Binding this site on the methyl-accepting chemotaxis protein of Lachnobacterium bovis poses a problem of mixed chemistry. Its helices present nonpolar side chains among amides, hydroxyls and charged groups, so a partner must fit the surface while compensating for any polar group it removes from water. The candidate here is a helical minibinder of 67 residues. All structures and outcomes below are computed rather than measured, and remain plausible but untested predictions.

Target sequence: MNLIAVMKEVIDISSGAISDVHNLITSSEKMEEQFKEIAKIYEEFQTGFEEIQEATQSIIGVANQTNLLALNASIEAARAGEHGKGFAVVADEVTKLSIDIKELVGNINKSMDGLQHSSELLASSIDAAKIGP

Starting binder, the first running best: SPEPPPPTPEQREEFRRYAEAFIEFAEAQLRDQGFSDEEIAEKAELLRELLERAVDSERYRRYLAEQ

This is the structural model for those sequences.
Amino acid sequence: MNLIAVMKEVIDISSGAISDVHNLITSSEKMEEQFKEIAKIYEEFQTGFEEIQEATQSIIGVANQTNLLALNASIEAARAGEHGKGFAVVADEVTKLSIDIKELVGNINKSMDGLQHSSELLASSIDAAKIGP
Amino acid sequence: SPEPPPPTPEQREEFRRYAEAFIEFAEAQLRDQGFSDEEIAEKAELLRELLERAVDSERYRRYLAEQ
Repeated sequence: MNLIAVMKEVIDISSGAISDVHNLITSSEKMEEQFKEIAKIYEEFQTGFEEIQEATQSIIGVANQTNLLALNASIEAARAGEHGKGFAVVADEVTKLSIDIKELVGNINKSMDGLQHSSELLASSIDAAKIGP
Repeated sequence: SPEPPPPTPEQREEFRRYAEAFIEFAEAQLRDQGFSDEEIAEKAELLRELLERAVDSERYRRYLAEQ
């Protein structure tokens, strides 16, 4: 066995291993940067969820007030008899719009629950990636 | 069941007139409840936008078709 040939093979293997370590370090640094970016996006989602939740509560408040206005208008229309008939139709439509708005908010809340759950799974996945391979 | 036709120009104008009457009624109710002029104007504009869309709703078009 030629000692020079063995030393040359060891050098080649060592050079490949050094290159692999450099690639792993570079990949690890890029992965850390990506995790920081994802964490920032997660925080922006949480802020957005809070803003949507506040908006949907405000929309419900507006819908409830609108429904009461429509009820009062219907009462006044009934007192006007034949002369209030067209006004009563608009009041009835406003009542139905208020009900439709509450139903839409209900659907938004269901979608938000699903998005919140998905966001929690994403946060768990980020934590798992930080702890291991 | 067949899709109801869109409102005629005359039906749109009639709805618009009663919608404005409703908005005026709502403004008076809100003023009696103590809302500021700025709050009332904001709520009235929202009601106007909703009612402008309502005349074309399938529900209202069916109502017109049944008359």

## Step 1: position 25

The change p.Phe25Lys replaces a ring on the binder's first helix that rests against target Asn72, Ala73, Glu76 and Phe87. Swap it in and the design ends up a far weaker predicted binder. The variant cannot be placed reliably on the target. Lysine might have paired with target Glu76, but presumably cannot replace the ring's broad nonpolar face.

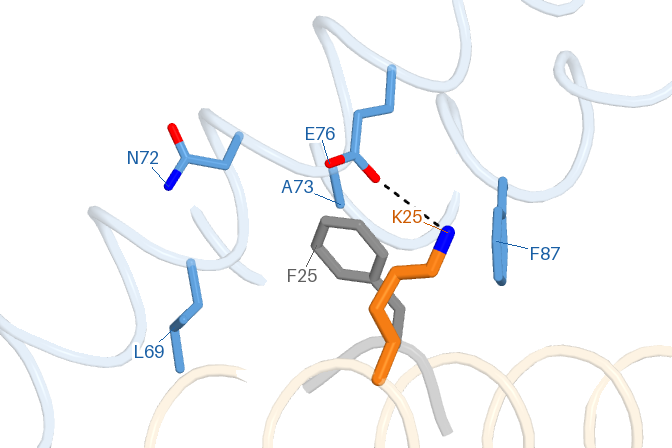
The p.Phe25Lys site, with the old side chain gray, the new one orange, and target residues including Asn72, Glu76 and Phe87 blue. Dashes in these pictures mark polar contacts in a single prediction; the text counts only contacts that most of the models share.

## Step 2: positions 22 and 25

In p.Phe22Ile/p.Phe25Leu, the same ring becomes aliphatic, as does binder Phe22, which touches target Leu69, Ala70, Ala73, Phe87, Val90, Ala91 and Val94. Predicted binding is severely impaired. No dependable bound arrangement emerges, suggesting that hydrophobicity alone is insufficient, although the two changes cannot be separated.

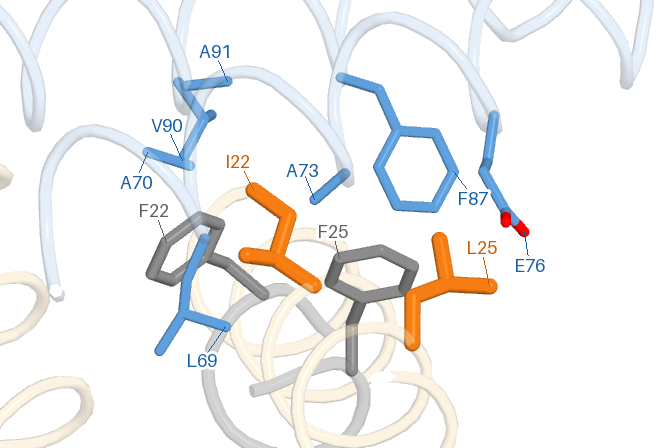
The p.Phe22Ile/p.Phe25Leu changes beside target Leu69, Ala73, Phe87 and Val90.

## Step 3: position 59

On the binder's third helix, p.Arg59Met removes an arginine that forms salt bridges with target Glu93 and Asp100 and lies against Lys96. The change probably leaves the binder holding the target less tightly in the model. Methionine touches target Glu93 and Lys96, while binder Tyr60 gains contact with target Val89 and a backbone hydrogen bond to Glu93. These additions apparently do not repay the lost charge pairing.

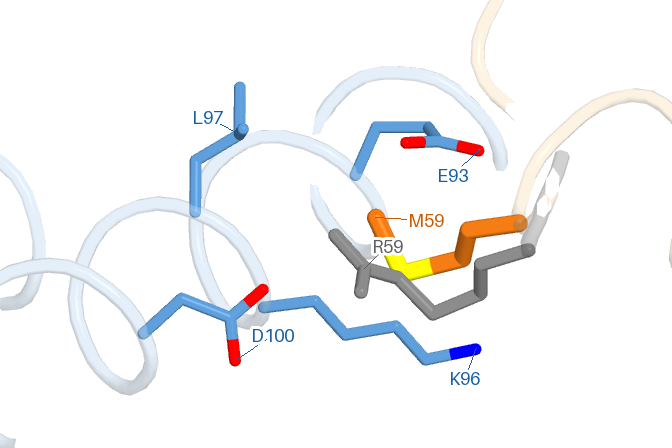
The p.Arg59Met change beside target Glu93, Lys96 and Asp100.

## Step 4: positions 43 and 46

The pair p.Lys43Thr/p.Leu46Phe alters the binder's second helix, where Lys43 hydrogen-bonds to target Gln65 and binder Leu46 makes no persistent contact. Together the changes are predicted to improve binding, and both enter the running best. Threonine keeps the hydrogen bond, and phenylalanine reaches target Val62, Ala63, Thr66 and Ile101. Binder Leu47, Leu50 and Tyr60 also meet target Thr66, Ile101 and Val89, respectively. Wider nonpolar burial is a likely cause, though this step alone cannot apportion credit.

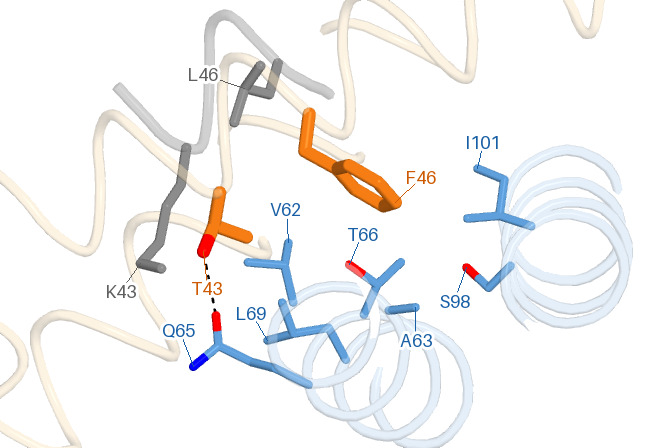
The p.Lys43Thr/p.Leu46Phe changes beside target Val62, Gln65, Thr66 and Ile101.

## Step 5: position 47

The change p.Leu47Ile moves the branch point of a second-helix side chain that touches target Thr66. The modelled interaction benefits, and isoleucine is carried forward. It still touches Thr66, and binder Thr43 now meets target Val62. Branching nearer the backbone may seat the helix more snugly, but such similar contacts explain little.

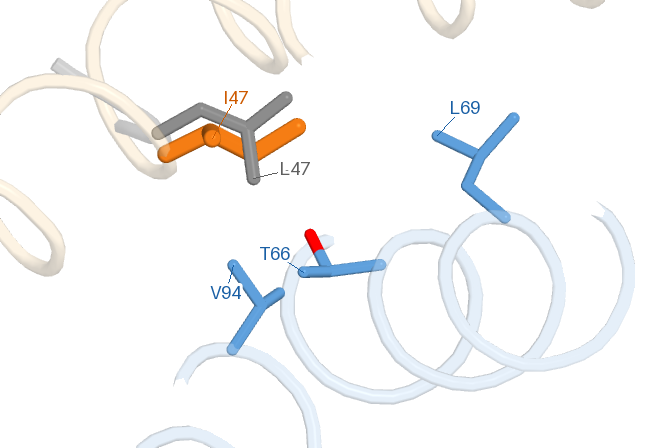
The p.Leu47Ile change beside target Thr66, Leu69 and Val94.

## Step 6: positions 15 and 46

With p.Phe15Arg/p.Phe46Leu, the binder exchanges a first-helix ring lying on target Val90 and the ring covering target Val62, Ala63, Thr66 and Ile101. Predicted recognition of the target is much poorer. Leucine retains only Val62. Binder Arg15 forms a salt bridge with target Glu93, which also gains a hydrogen bond from binder Ser57 but loses its bridge to binder Arg59. The variant thus seems to give up packing while merely exchanging one ion pair for another.

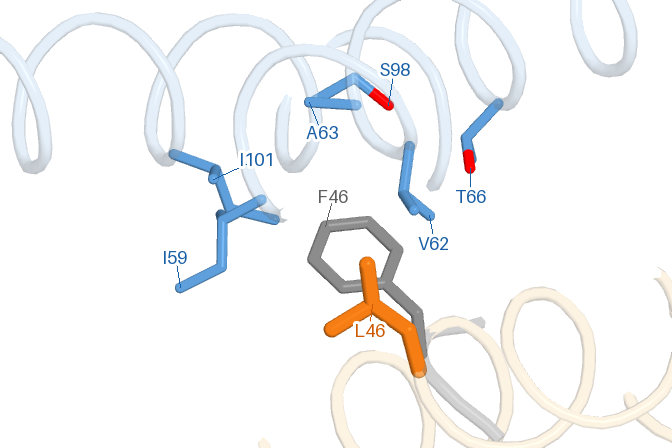
The p.Phe46Leu change beside target Val62, Ala63, Thr66 and Ile101.

## Step 7: positions 19 and 26

The pair p.Ala19Met/p.Ala26Tyr enlarges two alanines on the binder's first helix: Ala19 has no lasting target contact, and Ala26 touches target Leu69. Swap these in and the expected result is a far weaker binder. Methionine grazes target Val90, while tyrosine lies against Thr66 and Leu69 and hydrogen-bonds to Thr66. Despite some gains elsewhere, binder Tyr18, Phe25 and Gln29 lose their respective interactions with target Val90, Glu76 and Asn72. The added bulk may displace the helix.

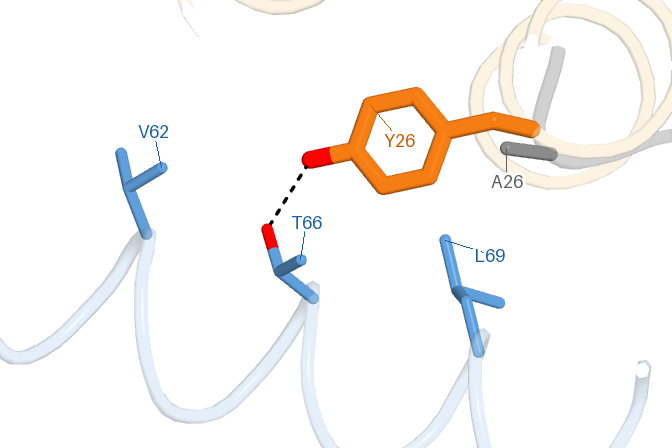
The p.Ala26Tyr change beside target Val62, Thr66 and Leu69.

## Step 8: leucine at position 46

Made alone, p.Phe46Leu isolates the ring that covers target Val62, Ala63, Thr66 and Ile101. In terms of computed binding, the variant is impaired. Leucine reaches only target Val62, and binder Glu42 loses contact with that residue. This supports a contribution from phenylalanine in step 4, probably through its greater reach.

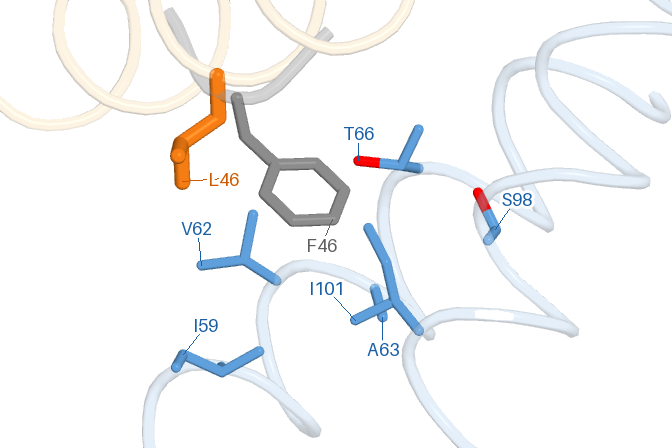
The p.Phe46Leu change amid target Ile59, Val62, Thr66 and Ile101.

## Step 9: glycine at position 46

The change p.Phe46Gly removes the side chain from that same target patch altogether. The binder is predicted to hold the target less tightly. Glycine makes no stable contact, and binder Glu42 and Thr43 both leave target Val62. Lost packing is again the likely reason, perhaps compounded by glycine's low helix propensity.

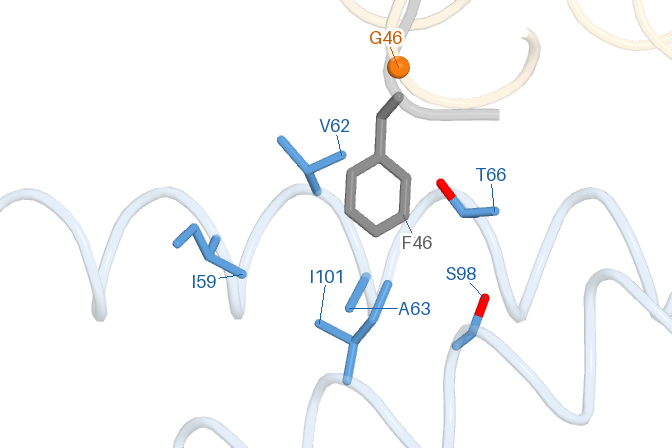
The p.Phe46Gly change beside target Val62, Ala63, Thr66 and Ile101.

## Step 10: threonine at position 25

In the running best, binder Phe25 touches target Asn72, Ala73 and Glu76, and p.Phe25Thr substitutes a small, polar side chain. By prediction, this probably impairs binding. Threonine only brushes target Phe87 and appears too short to span the surface that the ring covers.

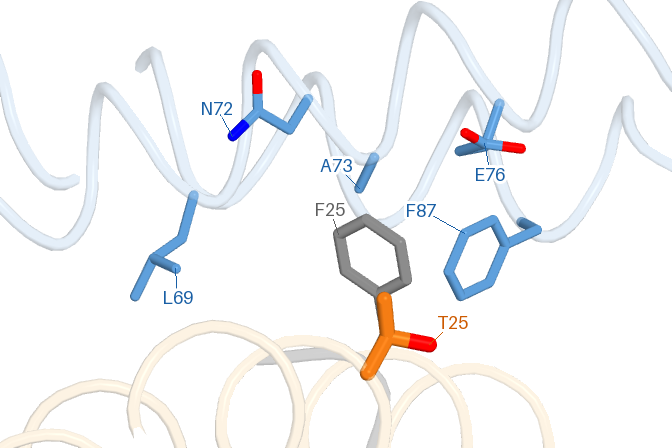
The p.Phe25Thr change beside target Asn72, Ala73, Glu76 and Phe87.

## Step 11: positions 30 and 50

The pair p.Leu30Phe/p.Leu50Tyr replaces a first-helix leucine touching target Gln65 and Leu69 and a second-helix leucine touching target Leu97. The computed interaction suffers. Phenylalanine keeps only Leu69, while tyrosine meets target Glu93 as well as Leu97. Other packing on Leu69 and Leu97 increases, but binder Tyr18 leaves target Val90, and binder Glu42 and Thr43 leave target Val62. The larger rings may shift the binder, loosening both ends of the interface.

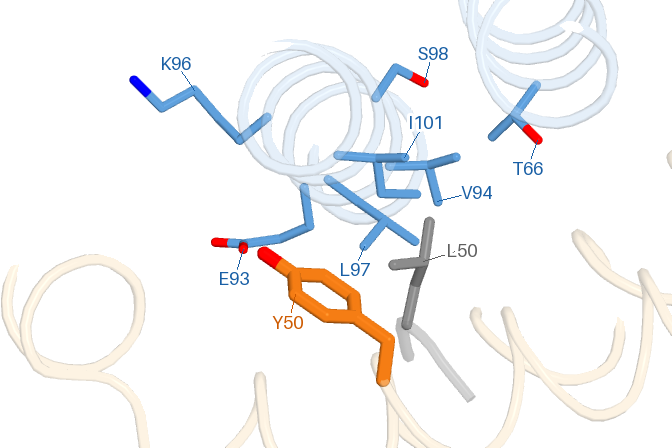
The p.Leu50Tyr change beside target Glu93, Val94 and Leu97.

## Step 12: lysine at position 47

The change p.Ile47Lys introduces a charge where the binder's isoleucine rests on target Thr66. In this variant, modelled recognition is far poorer. Lysine makes only glancing contact with target Gln65, Thr66 and Leu69, and binder Phe22 trades target Ala91 for Leu69. None of these target residues offers a countercharge, so partly burying the amine is probably costly.

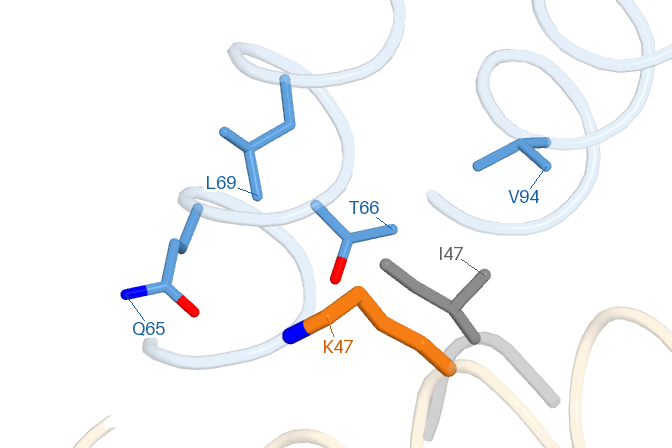
The p.Ile47Lys change beside target Gln65, Thr66 and Leu69.

## Step 13: positions 21 and 22

In p.Ala21Val/p.Phe22Ile, β-branched residues replace a first-helix alanine touching target Phe87 and the adjacent ring touching target Ala70, Ala73, Phe87, Ala91 and Val94. With both swapped in, the design ends up a much weaker predicted binder. Its position on the target is too uncertain to assign contacts. The parallel with step 2 casts suspicion on p.Phe22Ile, although neither step isolates it.

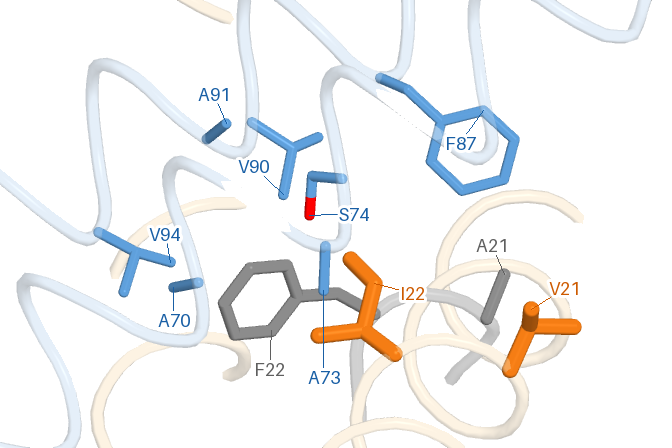
The p.Ala21Val/p.Phe22Ile changes beside target Ala70, Phe87, Ala91 and Val94.

## Step 14: positions 21 and 25

The pair p.Ala21Leu/p.Phe25Tyr enlarges the alanine beside target Phe87 and adds a hydroxyl to the ring on target Asn72, Ala73 and Glu76. Predicted binding is essentially unchanged, and the running best stays as it is. Leucine still touches Phe87, and tyrosine meets Ala73 and Phe87. A hydrogen bond forms between binder Ser57 and target Glu93 as one between binder Gln29 and target Asn72 disappears. Keeping an aromatic ring at binder position 25 plausibly explains the tolerance.

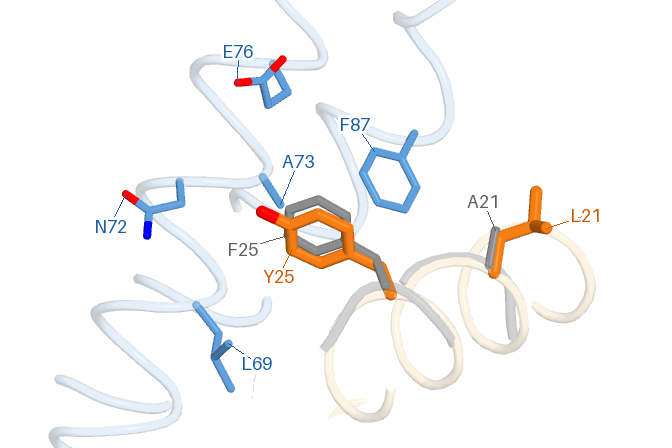
The p.Ala21Leu/p.Phe25Tyr changes beside target Asn72, Ala73 and Phe87.

## Step 15: positions 22 and 51

The changes p.Phe22Ala/p.Leu51Ala shorten the residue touching target Ala70, Ala73, Phe87, Ala91 and Val94, along with a second-helix leucine that also touches Val94. They are expected to leave the binder attached far less tightly. Binder Ala22 retains only target Phe87, and binder Ala51 scarcely reaches target Val94. Although binder Leu50 now meets that valine, the truncations probably leave a cavity at the center of the interface.

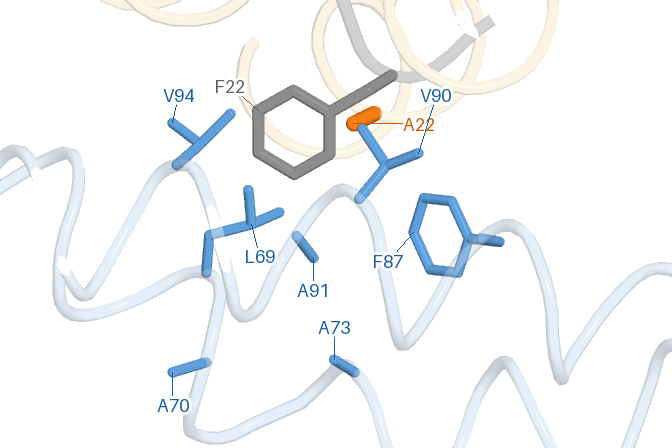
The p.Phe22Ala change beside target Ala70, Ala73, Phe87 and Val94.

## Step 16: positions 19 and 35

The pair p.Ala19Phe/p.Phe35Lys alters binder Ala19, which lacks a persistent target contact, and binder Phe35, a loop residue lying against target Gln65. The pair probably improves binding in the model and joins the running best. The new phenylalanine makes no lasting contact either, and lysine only skims Gln65. Binder Gln33 gains a hydrogen bond to target Gln65, while binder Ala26 leaves target Leu69. These contacts do not clearly explain the gain, which cannot be assigned to either change.

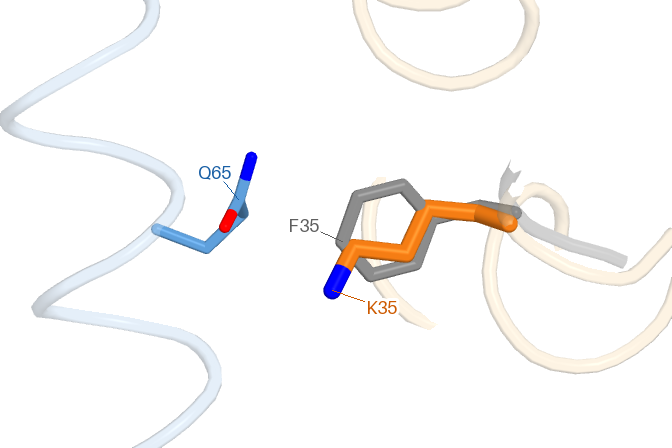
The p.Phe35Lys change beside target Gln65.

## The resulting design and the demands of the site

The overall best is p.Ala19Phe/p.Phe35Lys/p.Lys43Thr/p.Leu46Phe/p.Leu47Ile, which is predicted to bind far better than the starting design.

Its sequence: SPEPPPPTPEQREEFRRYFEAFIEFAEAQLRDQGKSDEEIAETAEFIRELLERAVDSERYRRYLAEQ

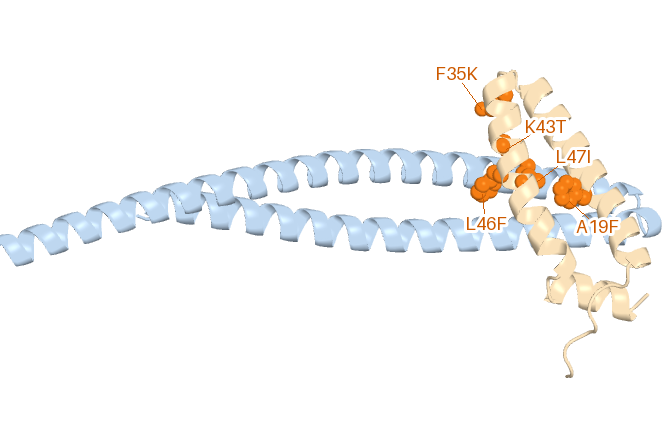
The whole final complex, with the target pale blue, the binder pale orange, and side chains that differ from the start as orange spheres.

The predictions favor a binder that lays aromatic rings over the target's small and nonpolar side chains. On the first helix, Phe22 covers the patch around target Ala70, Ala73 and Ala91, while binder position 25 suits phenylalanine and appears to accept tyrosine. On the second, Phe46 spans target Val62 to Ile101 as leucine and glycine do not, and isoleucine is preferred at binder position 47, against target Thr66. Binder Phe15, Tyr18, Leu30, Leu50 and Leu51 extend this nonpolar face.

Around that face, the predictions favor matched polar groups, notably binder Arg59 paired with target Glu93. Binder Gln29, Gln33 and Glu42 add modelled hydrogen bonds to target Asn72, Gln65 and Ser58, respectively. The predictions disfavor shrinking the central rings, placing lysine at binder position 25 or 47, and removing the charge at 59. They also caution against bulk for its own sake, since the paired enlargements at binder positions 19 and 26, and at 30 and 50, make new contacts at the expense of existing ones.